The target is a DarT domain-containing protein from Vibrio, possibly one domain of it: MADRDYKSKKLIYHITSIHNLQSILTSGLQTRNQRKPMVDVANHEILNGRELHGLDKMVPFHFFADNPFDGRVQKDHPTETFVFIAVARNVAEQQGWKISAKHPLNGEFKLLDYAAGMDAIDWDLMNKREYTSPEGKSVCMAECLAPQTVPVSDFQRIYVKTPKDKETVESILRDVRVRCNVDVNEWMFAR

The starting binder is a nanobody: QVQLVESGGGLVQPGGSLRLSCAASGSLDDLAIMGWYRQAPGKQRELVAHIIGLGSTNYADSVKGRFTISRDNAKNTVYLQMNSLKPEDTAVYYCNERLYPSSWYLYDIIGGGGSWGQGTQVTVSS

Computed backbone of the complex, before any changes:
Amino acid sequence: MADRDYKSKKLIYHITSIHNLQSILTSGLQTRNQRKPMVDVANHEILNGRELHGLDKMVPFHFFADNPFDGRVQKDHPTETFVFIAVARNVAEQQGWKISAKHPLNGEFKLLDYAAGMDAIDWDLMNKREYTSPEGKSVCMAECLAPQTVPVSDFQRIYVKTPKDKETVESILRDVRVRCNVDVNEWMFAR
Amino acid sequence: QVQLVESGGGLVQPGGSLRLSCAASGSLDDLAIMGWYRQAPGKQRELVAHIIGLGSTNYADSVKGRFTISRDNAKNTVYLQMNSLKPEDTAVYYCNERLYPSSWYLYDIIGGGGSWGQGTQVTVSS
């Protein structure tokens, strides 16, 4: 792959199901502890574990789309239609969002302040997108985490896979009387 | 999805030991969270132990000091060593493979908890 520069990009991304978009456009991207958990109690038990405590109070974003997490989610749910909600990184900086600089391979989950986190991310390794090593995959899963609900006013745009999906999202936007740009970009989604 | 097959269950007396194995059909993701869960009749499935990546482990309070989770990626297998077994350990034991910890945020919305095995029965009885 040619000259990637993920450090210089201006957006961060949240993948979600189109099924939940009306609720999100009405109430924002809420933290997990403000929502009623869905069905899978196993996921609830894992996330309330000591080393992962605190994630239920945050909304996760990733520094690029089509990373190992996004790919796995789409493969696991092939009949689900996904969208990305994008937020500008300067919003995250100004509001003091936290950063997890990589997936925790064998250690404690650590959250850094935004500036420290941006310095801690191994951007050169992220730019390589080398998924054959655990270290490369781990860096590509770095997160920017909002410590509160992300209101719709902070959404910079919504990305969808197909023009049909765009029509669906635009219909939802009209129903809830929200304006937000919707862009089609199939390359952000799994094939 | 990876297929998971549990084995090693059986009937054992209190104080006894069993070792459960969870064999994967393909290579396990180094970043996966591997876990053992159990479900007794009439109860909800509960976490027994999990291992994050290659090292960090967590155990339910009721099994700490008695059970050990381990992972052998060369064999694509996760183990649960169960010592000092008690009647309350009687349950069907399930192996689970799931994504990256923060991914549950989305899975709480759309469902699914990764890959599950079929379960293996452990019965602790005199």

The site combines helical target residues such as Arg32, Phe69 and Arg72, strand residues such as His14, Ile46, Pro60 and Glu143, and loops that include Arg35 and His103 to Gly107. Numbering runs sequentially along each chain and follows no antibody scheme. Nothing here is measured: structures and outcomes are all predictions. Each mutant is made from the current lead and replaces it only by ranking better. Substitutions are always in the binder.

Problem: What happens when the starting design takes p.Leu31Ile and p.Ala32Ser in CDR1, p.Ile52Phe in CDR2 and p.Tyr100Ser in CDR3?

Solution: Predicted affinity rises sharply, and this mutant becomes the current lead. Ile31 trades target Leu105 and Ser138 for Met141 and adds a backbone hydrogen bond to His103, while Ser32 gains a hydrogen bond to target Arg72. Position 52 leaves target Glu51 and Leu52 for Leu47, Pro104, Asn106 and Gly107. Ser100 largely gives up the tyrosine's contacts with target His103 and Met141. The binder shifts, perhaps fitting the target's His103 loop better, but no single substitution can take the credit.

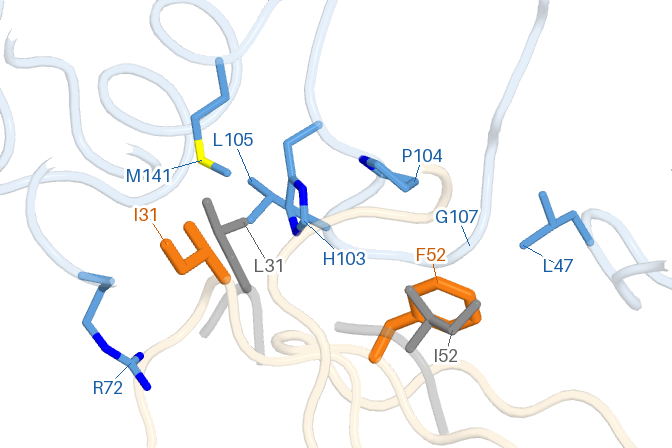
Close-up of p.Leu31Ile and p.Ile52Phe, with old side chains gray, new ones orange, and target residues including His103, Pro104 and Met141 blue. The close-ups each come from a single predicted structure, whose polar contacts are dashed; only those that persist from model to model count as bonds in the text.

Problem: How does CDR3 respond to p.Ile109Leu with p.Gly111Pro?

Solution: The mutant ranks better, and both substitutions join the current lead. Leu109 keeps the backbone hydrogen bond to target Asn20, but its side chain moves from that residue to Arg35. Pro111 grazes target His77 and Glu80, where glycine has no lasting contact. Proline restricts the backbone, so it may help by steadying the loop.

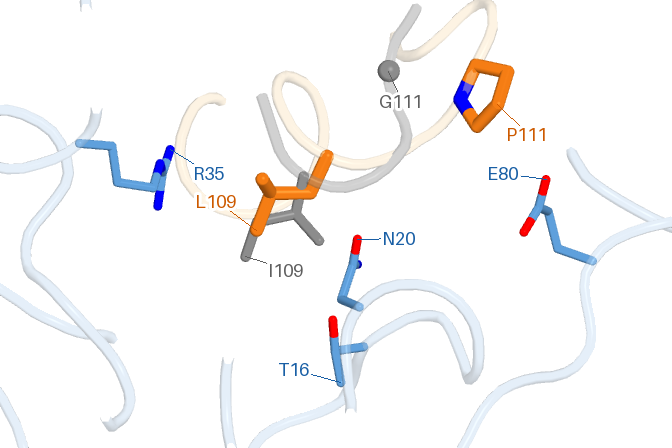
Substitutions p.Ile109Leu and p.Gly111Pro beside target Asn20, Arg35 and Glu80.

Problem: Suppose CDR1 gains a charge through p.Ser32Asp and CDR3 loses one through p.Arg98Ser. What follows?

Solution: The mutant comes out far behind in the prediction. Asp32 turns a faint contact with target Arg72 into a salt bridge, but Ser98 forfeits the bridge to target Glu45, and several framework contacts disappear. The new ion pair apparently cannot repay those losses.

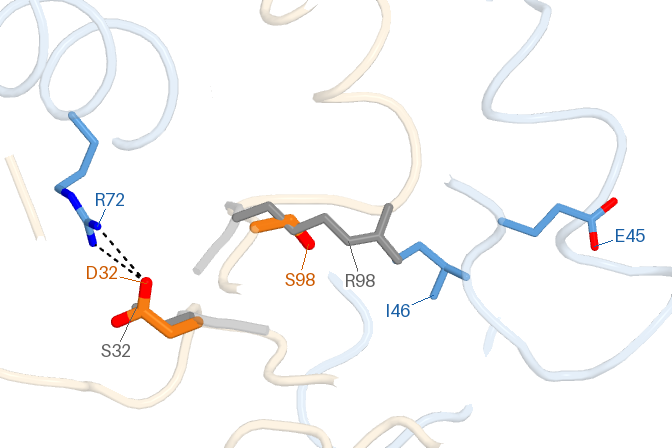
Substitutions p.Arg98Ser and p.Ser32Asp with target Glu45, Ile46 and Arg72.

Problem: What of adding a hydroxyl in CDR2 with p.Leu54Ser and removing one in CDR3 with p.Tyr105Phe?

Solution: Predicted affinity falls. Ser54 still hydrogen-bonds to target Leu105 but no longer rests against it. Phe105 retains most of the ring's neighbours, yet cannot make tyrosine's hydrogen bond to the backbone of target Gln30. Either loss could matter.

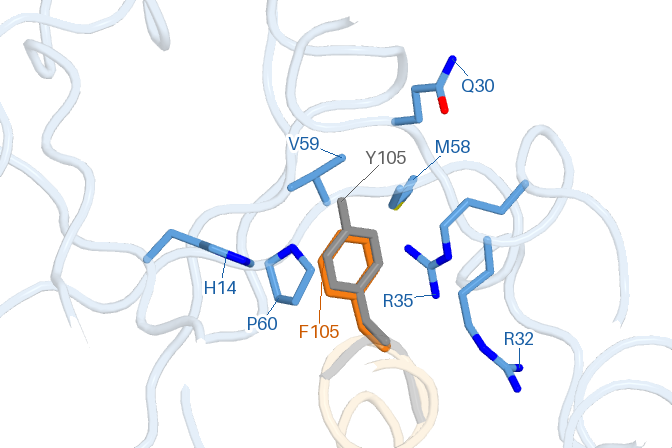
Substitution p.Tyr105Phe among target His14, Gln30, Arg35 and Pro60.

Problem: Where do p.Ser100Pro and p.Tyr105Arg, both in CDR3, leave the design?

Solution: It ranks far worse. Pro100 leans on target His103, which serine only brushes. Arg105 preserves the hydrogen bond to target Gln30, but loses the ring's packing and brings a positive charge close to target Arg35. The binder shifts, plausibly through repulsion and a poorly filled pocket.

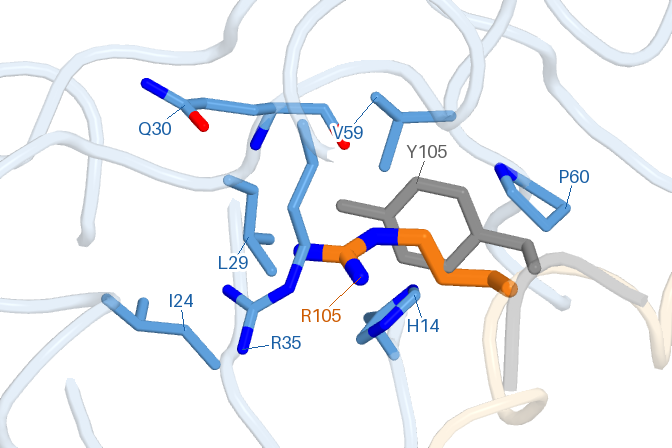
Substitution p.Tyr105Arg near target His14, Gln30 and Arg35.

Problem: What do you expect from two smaller residues, p.Leu54Ser in CDR2 and p.Pro101Gly in CDR3?

Solution: This mutant comes out behind in the prediction. Ser54 again loses leucine's packing against target Leu105. Gly101 gains a backbone hydrogen bond to target Glu143 but abandons Leu47, Pro104 and Phe109, and the binder moves. Hydrogen bonds seem a poor exchange for this nonpolar contact.

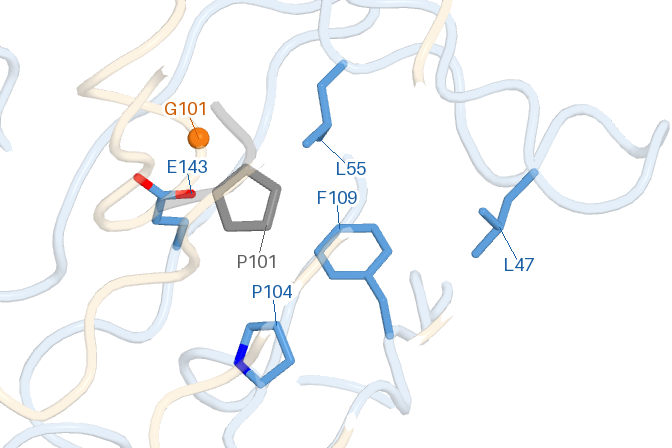
Substitution p.Pro101Gly with target Leu47, Pro104, Phe109 and Glu143.

Problem: How does the design fare with p.Tyr105Pro and p.Gly112Phe in CDR3?

Solution: Predicted affinity drops steeply. Pro105 merely skims target Arg35, losing tyrosine's hydrogen bonds and its fit against His14, Val59 and Pro60. In the shifted complex, position 112 goes from grazing target His77 to lying against Arg32. A ring added there does not appear to replace the one removed.

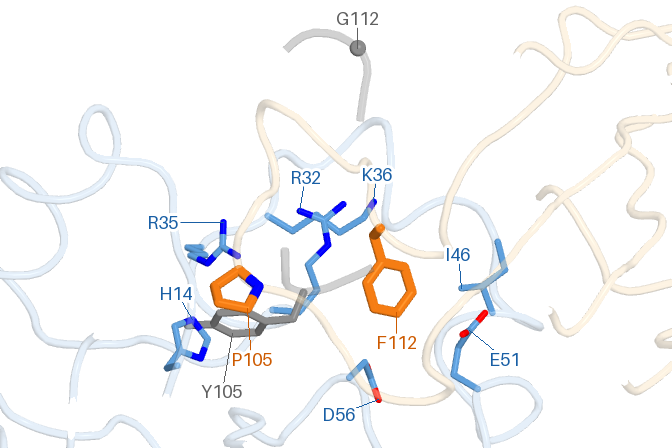
Substitutions p.Tyr105Pro and p.Gly112Phe with target His14, Arg32 and Arg35.

Problem: What if p.Ile31Leu in CDR1 and p.Pro111Gly in CDR3 restore two starting residues?

Solution: The mutant ranks worse. Leu31 meets the same target residues as isoleucine, His103, Lys137 and Met141, while Gly111 loses only light touches on target His77 and Glu80. These local contacts explain little. Some framework contacts also vanish, so loop shape or stiffness may be involved.

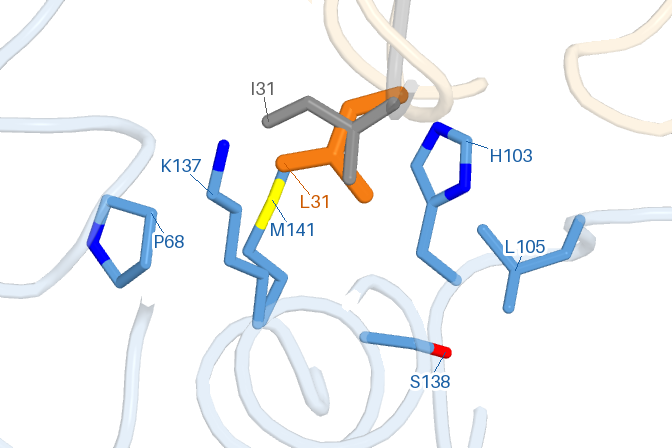
Substitution p.Ile31Leu beside target His103, Lys137 and Met141.

Problem: Make CDR3 more hydrophobic with p.Ser102Val and p.Gly113Leu. Which way does the prediction move?

Solution: Predicted affinity falls. Val102 stays against target Pro60 and adds Leu55 and Leu145, but lacks serine's hydrogen bond to Glu143. Leu113 firms up a faint contact with target His77. Elsewhere, binder Glu97 comes near the like-charged target Asp76. The polar costs may outweigh the added packing.

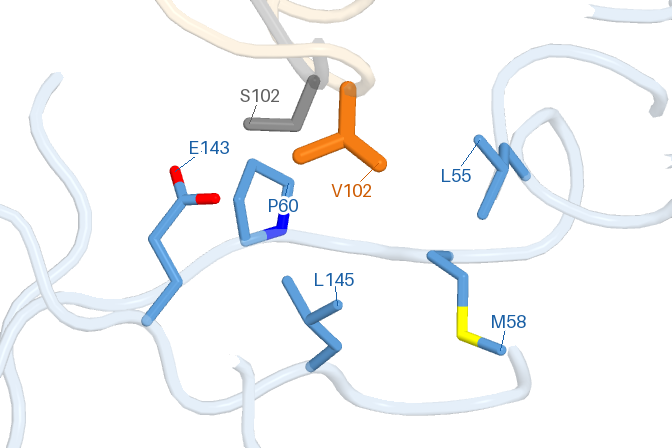
Substitution p.Ser102Val among target Leu55, Pro60, Glu143 and Leu145.

Problem: What comes of p.Gly55Arg in CDR2 together with p.Arg98Tyr, p.Tyr105Met and p.Asp108Pro in CDR3?

Solution: The mutant ranks far worse, and its placement is too uncertain for new contacts to be read. In the current lead, Gly55 brushes target Asn106, Arg98 pairs with target Glu45, Tyr105 fills its pocket, and Asp108 pairs with target Arg32 and Arg35. Removing several anchors together is a likely cause.

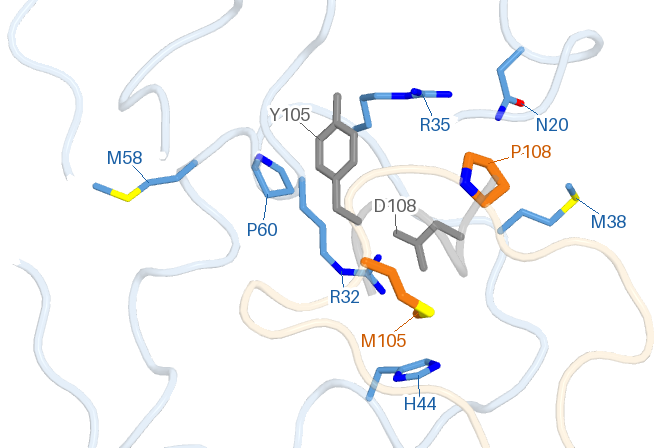
Substitutions p.Tyr105Met and p.Asp108Pro with target Arg32, Arg35 and Pro60.

Problem: Consider p.Ile33Ser in CDR1, p.Asn58Ile in CDR2, and p.Ser100Tyr with p.Pro101Leu in CDR3. How do they compare with the current lead?

Solution: They come out far behind in the prediction. Ser33 loses contact with target His103, and Ile58 loses the hydrogen bond to the backbone of target Ile46. Tyr100, unlike serine, presses against target Phe69, Arg72 and Met141, while Leu101 exchanges target Leu47 for Leu55. The extra bulk seemingly fails to compensate, and may itself disturb the fit.

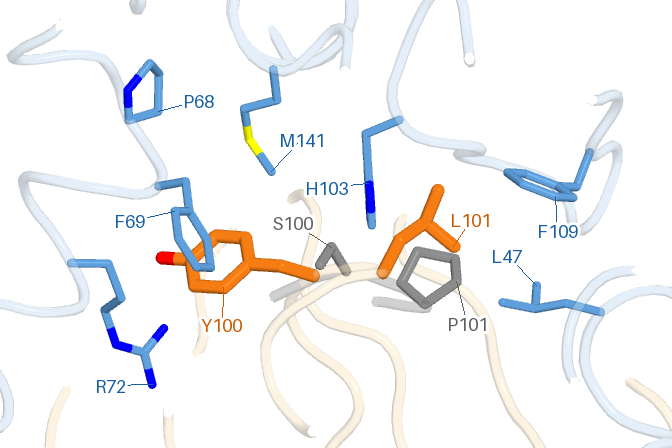
Substitutions p.Pro101Leu and p.Ser100Tyr near target Phe69, Arg72, Phe109 and Met141.

Problem: What if CDR3's tyrosine is relocated by p.Ser100Tyr and p.Tyr105Asn, alongside p.Leu99Val and p.Ser103Gly?

Solution: There is a large fall in predicted affinity. Tyr100 gains packing and hydrogen bonds at target His62 and Met141, but Asn105 leaves the pocket and only grazes target Phe69. Val99 loses target Arg72, and Gly103 loses target Phe69. Even a well-connected tyrosine at 100 does not rescue this combination.

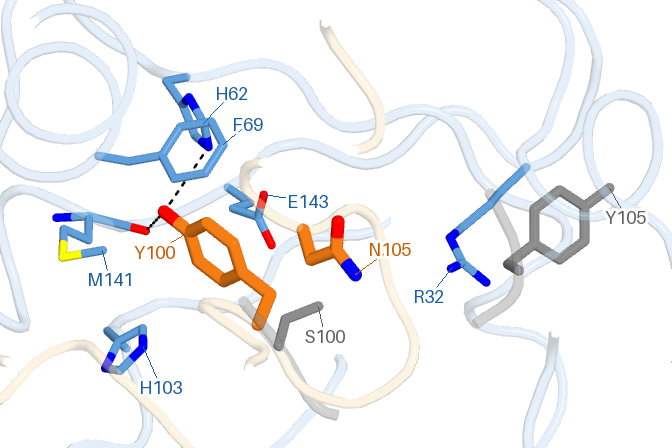
Substitutions p.Tyr105Asn and p.Ser100Tyr, with the old binder laid onto the new pose, near target His62, Phe69 and Met141.

Problem: How do the CDR3 neighbours p.Asp108Thr and p.Leu109Phe perform?

Solution: They rank worse. Neutral Thr108 gives up the salt bridges to target Arg32 and Arg35 for a light touch on Met38. Phe109 remains against target Arg35 but loses the backbone hydrogen bond to Asn20 as the binder shifts. This basic patch probably favors an acidic partner.

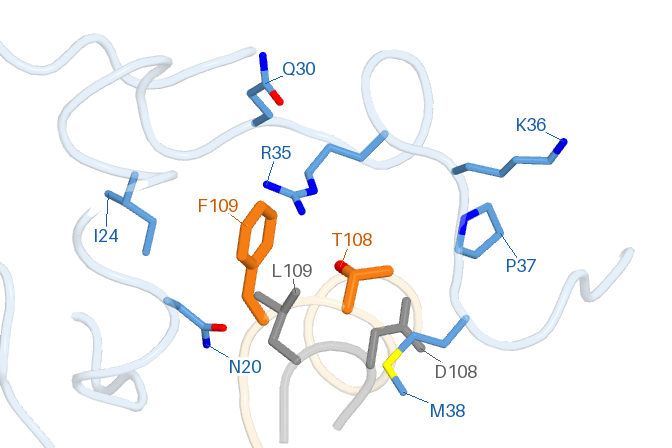
Substitutions p.Leu109Phe and p.Asp108Thr beside target Asn20, Arg35 and Met38.

Problem: What happens when CDR2 gains a proline, p.Ser56Pro, and CDR3 loses one, p.Pro101His?

Solution: The mutant lands far behind in the prediction. Pro56 still touches target Asn106 but, lacking both a hydroxyl and a backbone NH, loses serine's hydrogen bonds to it. His101 leaves target Leu47, reaches Leu55 and His103, and hydrogen-bonds to the target's Ser100. Binder Arg45 also loses its backbone bonds to target Asp40 and Ala42, suggesting that the disturbance spreads to the framework.

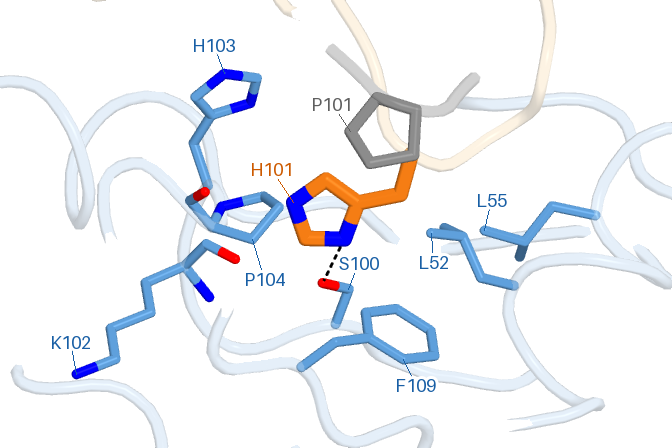
Substitution p.Pro101His among target Leu55, Ser100, His103 and Phe109.

Problem: Now take p.Pro101Tyr and p.Leu109Ile in CDR3. What is the result?

Solution: Predicted affinity falls sharply. Tyr101 swaps target Leu47 for Leu52 and Leu55. Ile109 leaves target Arg35 for Thr16, Phe69 and Phe82, adding a backbone bond to Ser17. Such gains do not explain the outcome, although binder Leu47 and His50 both lose their hold on target Ile46, perhaps a cost of accommodating the larger ring.

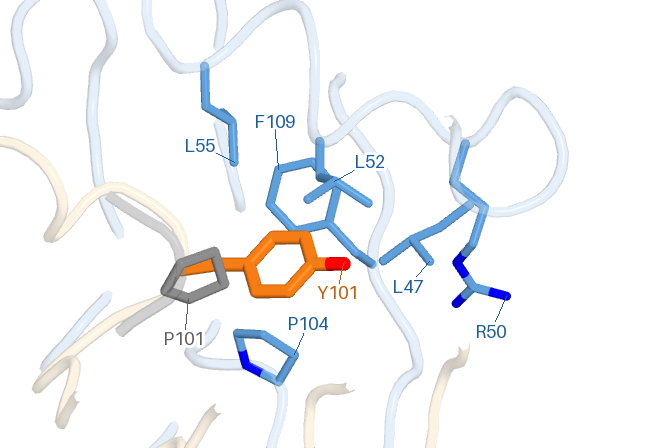
Substitution p.Pro101Tyr with target Leu52, Leu55, Pro104 and Phe109.

Problem: Where does a CDR3 with p.Ser102Asn and p.Leu109Gly rank?

Solution: It ranks worse than the current lead. Asn102 touches target Leu55 instead of Pro60 and loses the hydrogen bond to Glu143, so polarity alone seems insufficient. Gly109 loses target Asn20 and Arg35 and only skims Met38. The binder shifts, and either substitution could be responsible.

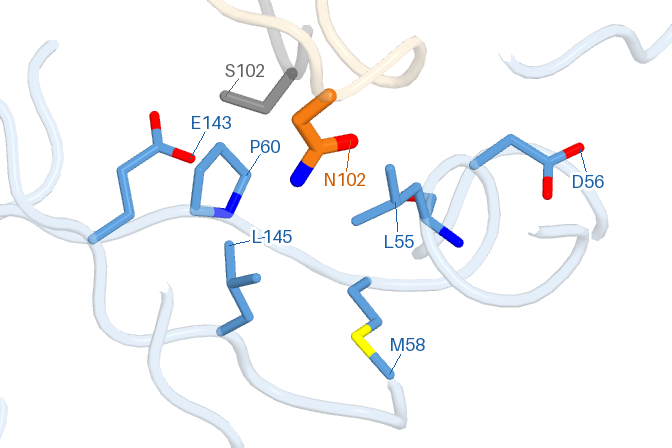
Substitution p.Ser102Asn near target Leu55, Pro60 and Glu143.

Problem: What about p.Gly53Asp and p.Leu54Val in CDR2, with p.Arg98Tyr and p.Leu106Met in CDR3?

Solution: This mutant comes out far behind, and the prediction yields no trustworthy arrangement of the complex. In the current lead, Gly53 and Leu54 bond backbone to backbone with target Leu105, Arg98 pairs with target Glu45, and Leu106 nestles among target Ile15, Thr16, Phe69 and Val73. Any of these interactions might be disrupted.

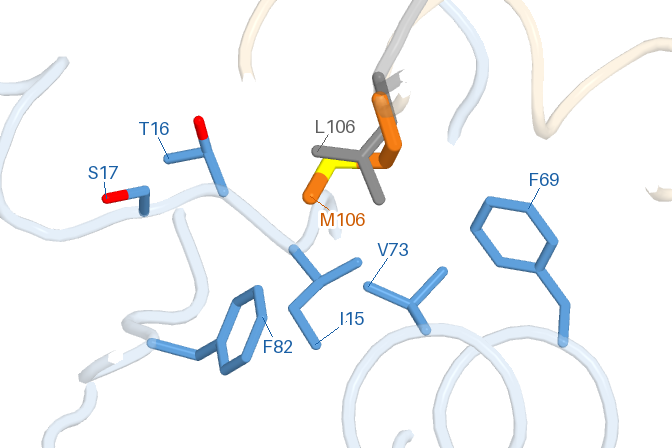
Substitution p.Leu106Met among target Ile15, Thr16, Phe69 and Val73.

Problem: How do two amide side chains, from p.Ile110Asn and p.Gly114Gln, suit CDR3?

Solution: The mutant ranks far worse. Asn110 hydrogen-bonds to the backbone of target Ile15 but surrenders isoleucine's contacts with His77, Glu80 and Phe82. Gln114 finds no steady partner where glycine brushes target His77, and the binder moves. The surface around target Phe82 probably prefers a nonpolar side chain.

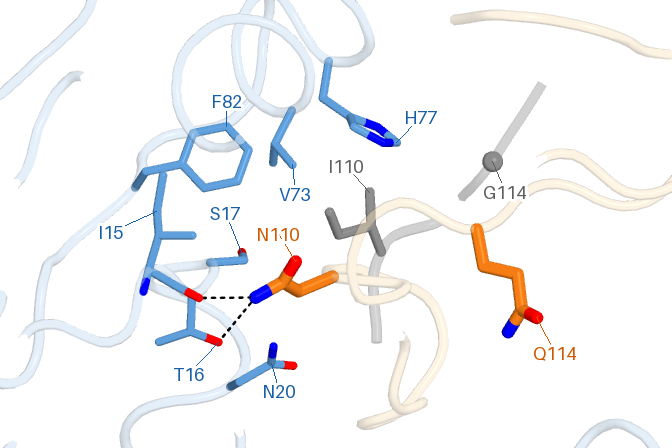
Substitutions p.Ile110Asn and p.Gly114Gln with target Ile15, His77 and Phe82.

The best design overall is the second mutant, carrying p.Leu31Ile, p.Ala32Ser, p.Ile52Phe, p.Tyr100Ser, p.Ile109Leu and p.Gly111Pro. It ranks far better than the start, and its interface is predicted with confidence.

Its sequence is: QVQLVESGGGLVQPGGSLRLSCAASGSLDDISIMGWYRQAPGKQRELVAHIFGLGSTNYADSVKGRFTISRDNAKNTVYLQMNSLKPEDTAVYYCNERLSPSSWYLYDLIPGGGSWGQGTQVTVSS

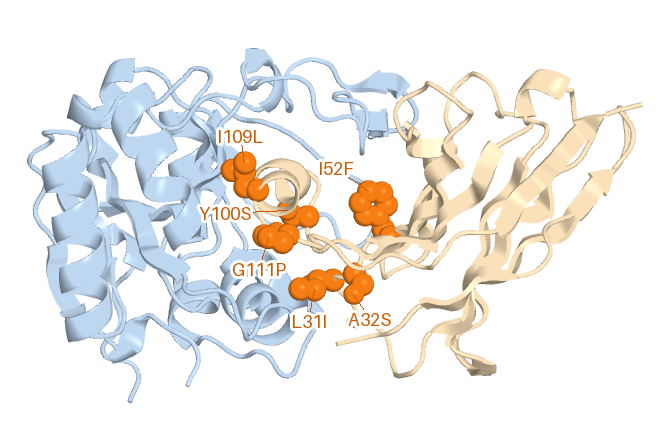
The whole final complex, with the target pale blue, the binder pale orange, and side chains that differ from the start as orange spheres.

What, then, does this target want? Every mutant combines substitutions, so preferences at single positions remain inferences. The predictions favor a CDR3 with Tyr105, its ring against target His14, Val59 and Pro60 and its hydroxyl bonded to Gln30. Nearby they favor compact residues: Ser100, Pro101 against target Pro104 and Phe109, and Ser102 bonded to target Glu143. Further along they favor nonpolar Leu106, Leu109 and Ile110, followed by Pro111. Charges are best kept complementary, with binder Glu97 facing target Arg72, binder Arg98 facing target Glu45, and binder Asp108 facing target Arg32 and Arg35.

Outside CDR3, the favored design holds the target's His103 loop with hydrophobic Ile31, Ile33, Phe52 and Leu54 and with hydrogen bonds from Gly53 and Ser56, while its framework lies along target Asp40 to Ile46. The predictions argue against replacing binder Tyr105 or Pro101, enlarging position 100, removing the charges at 98 and 108, or making position 110 polar, even when the replacement makes new contacts of its own.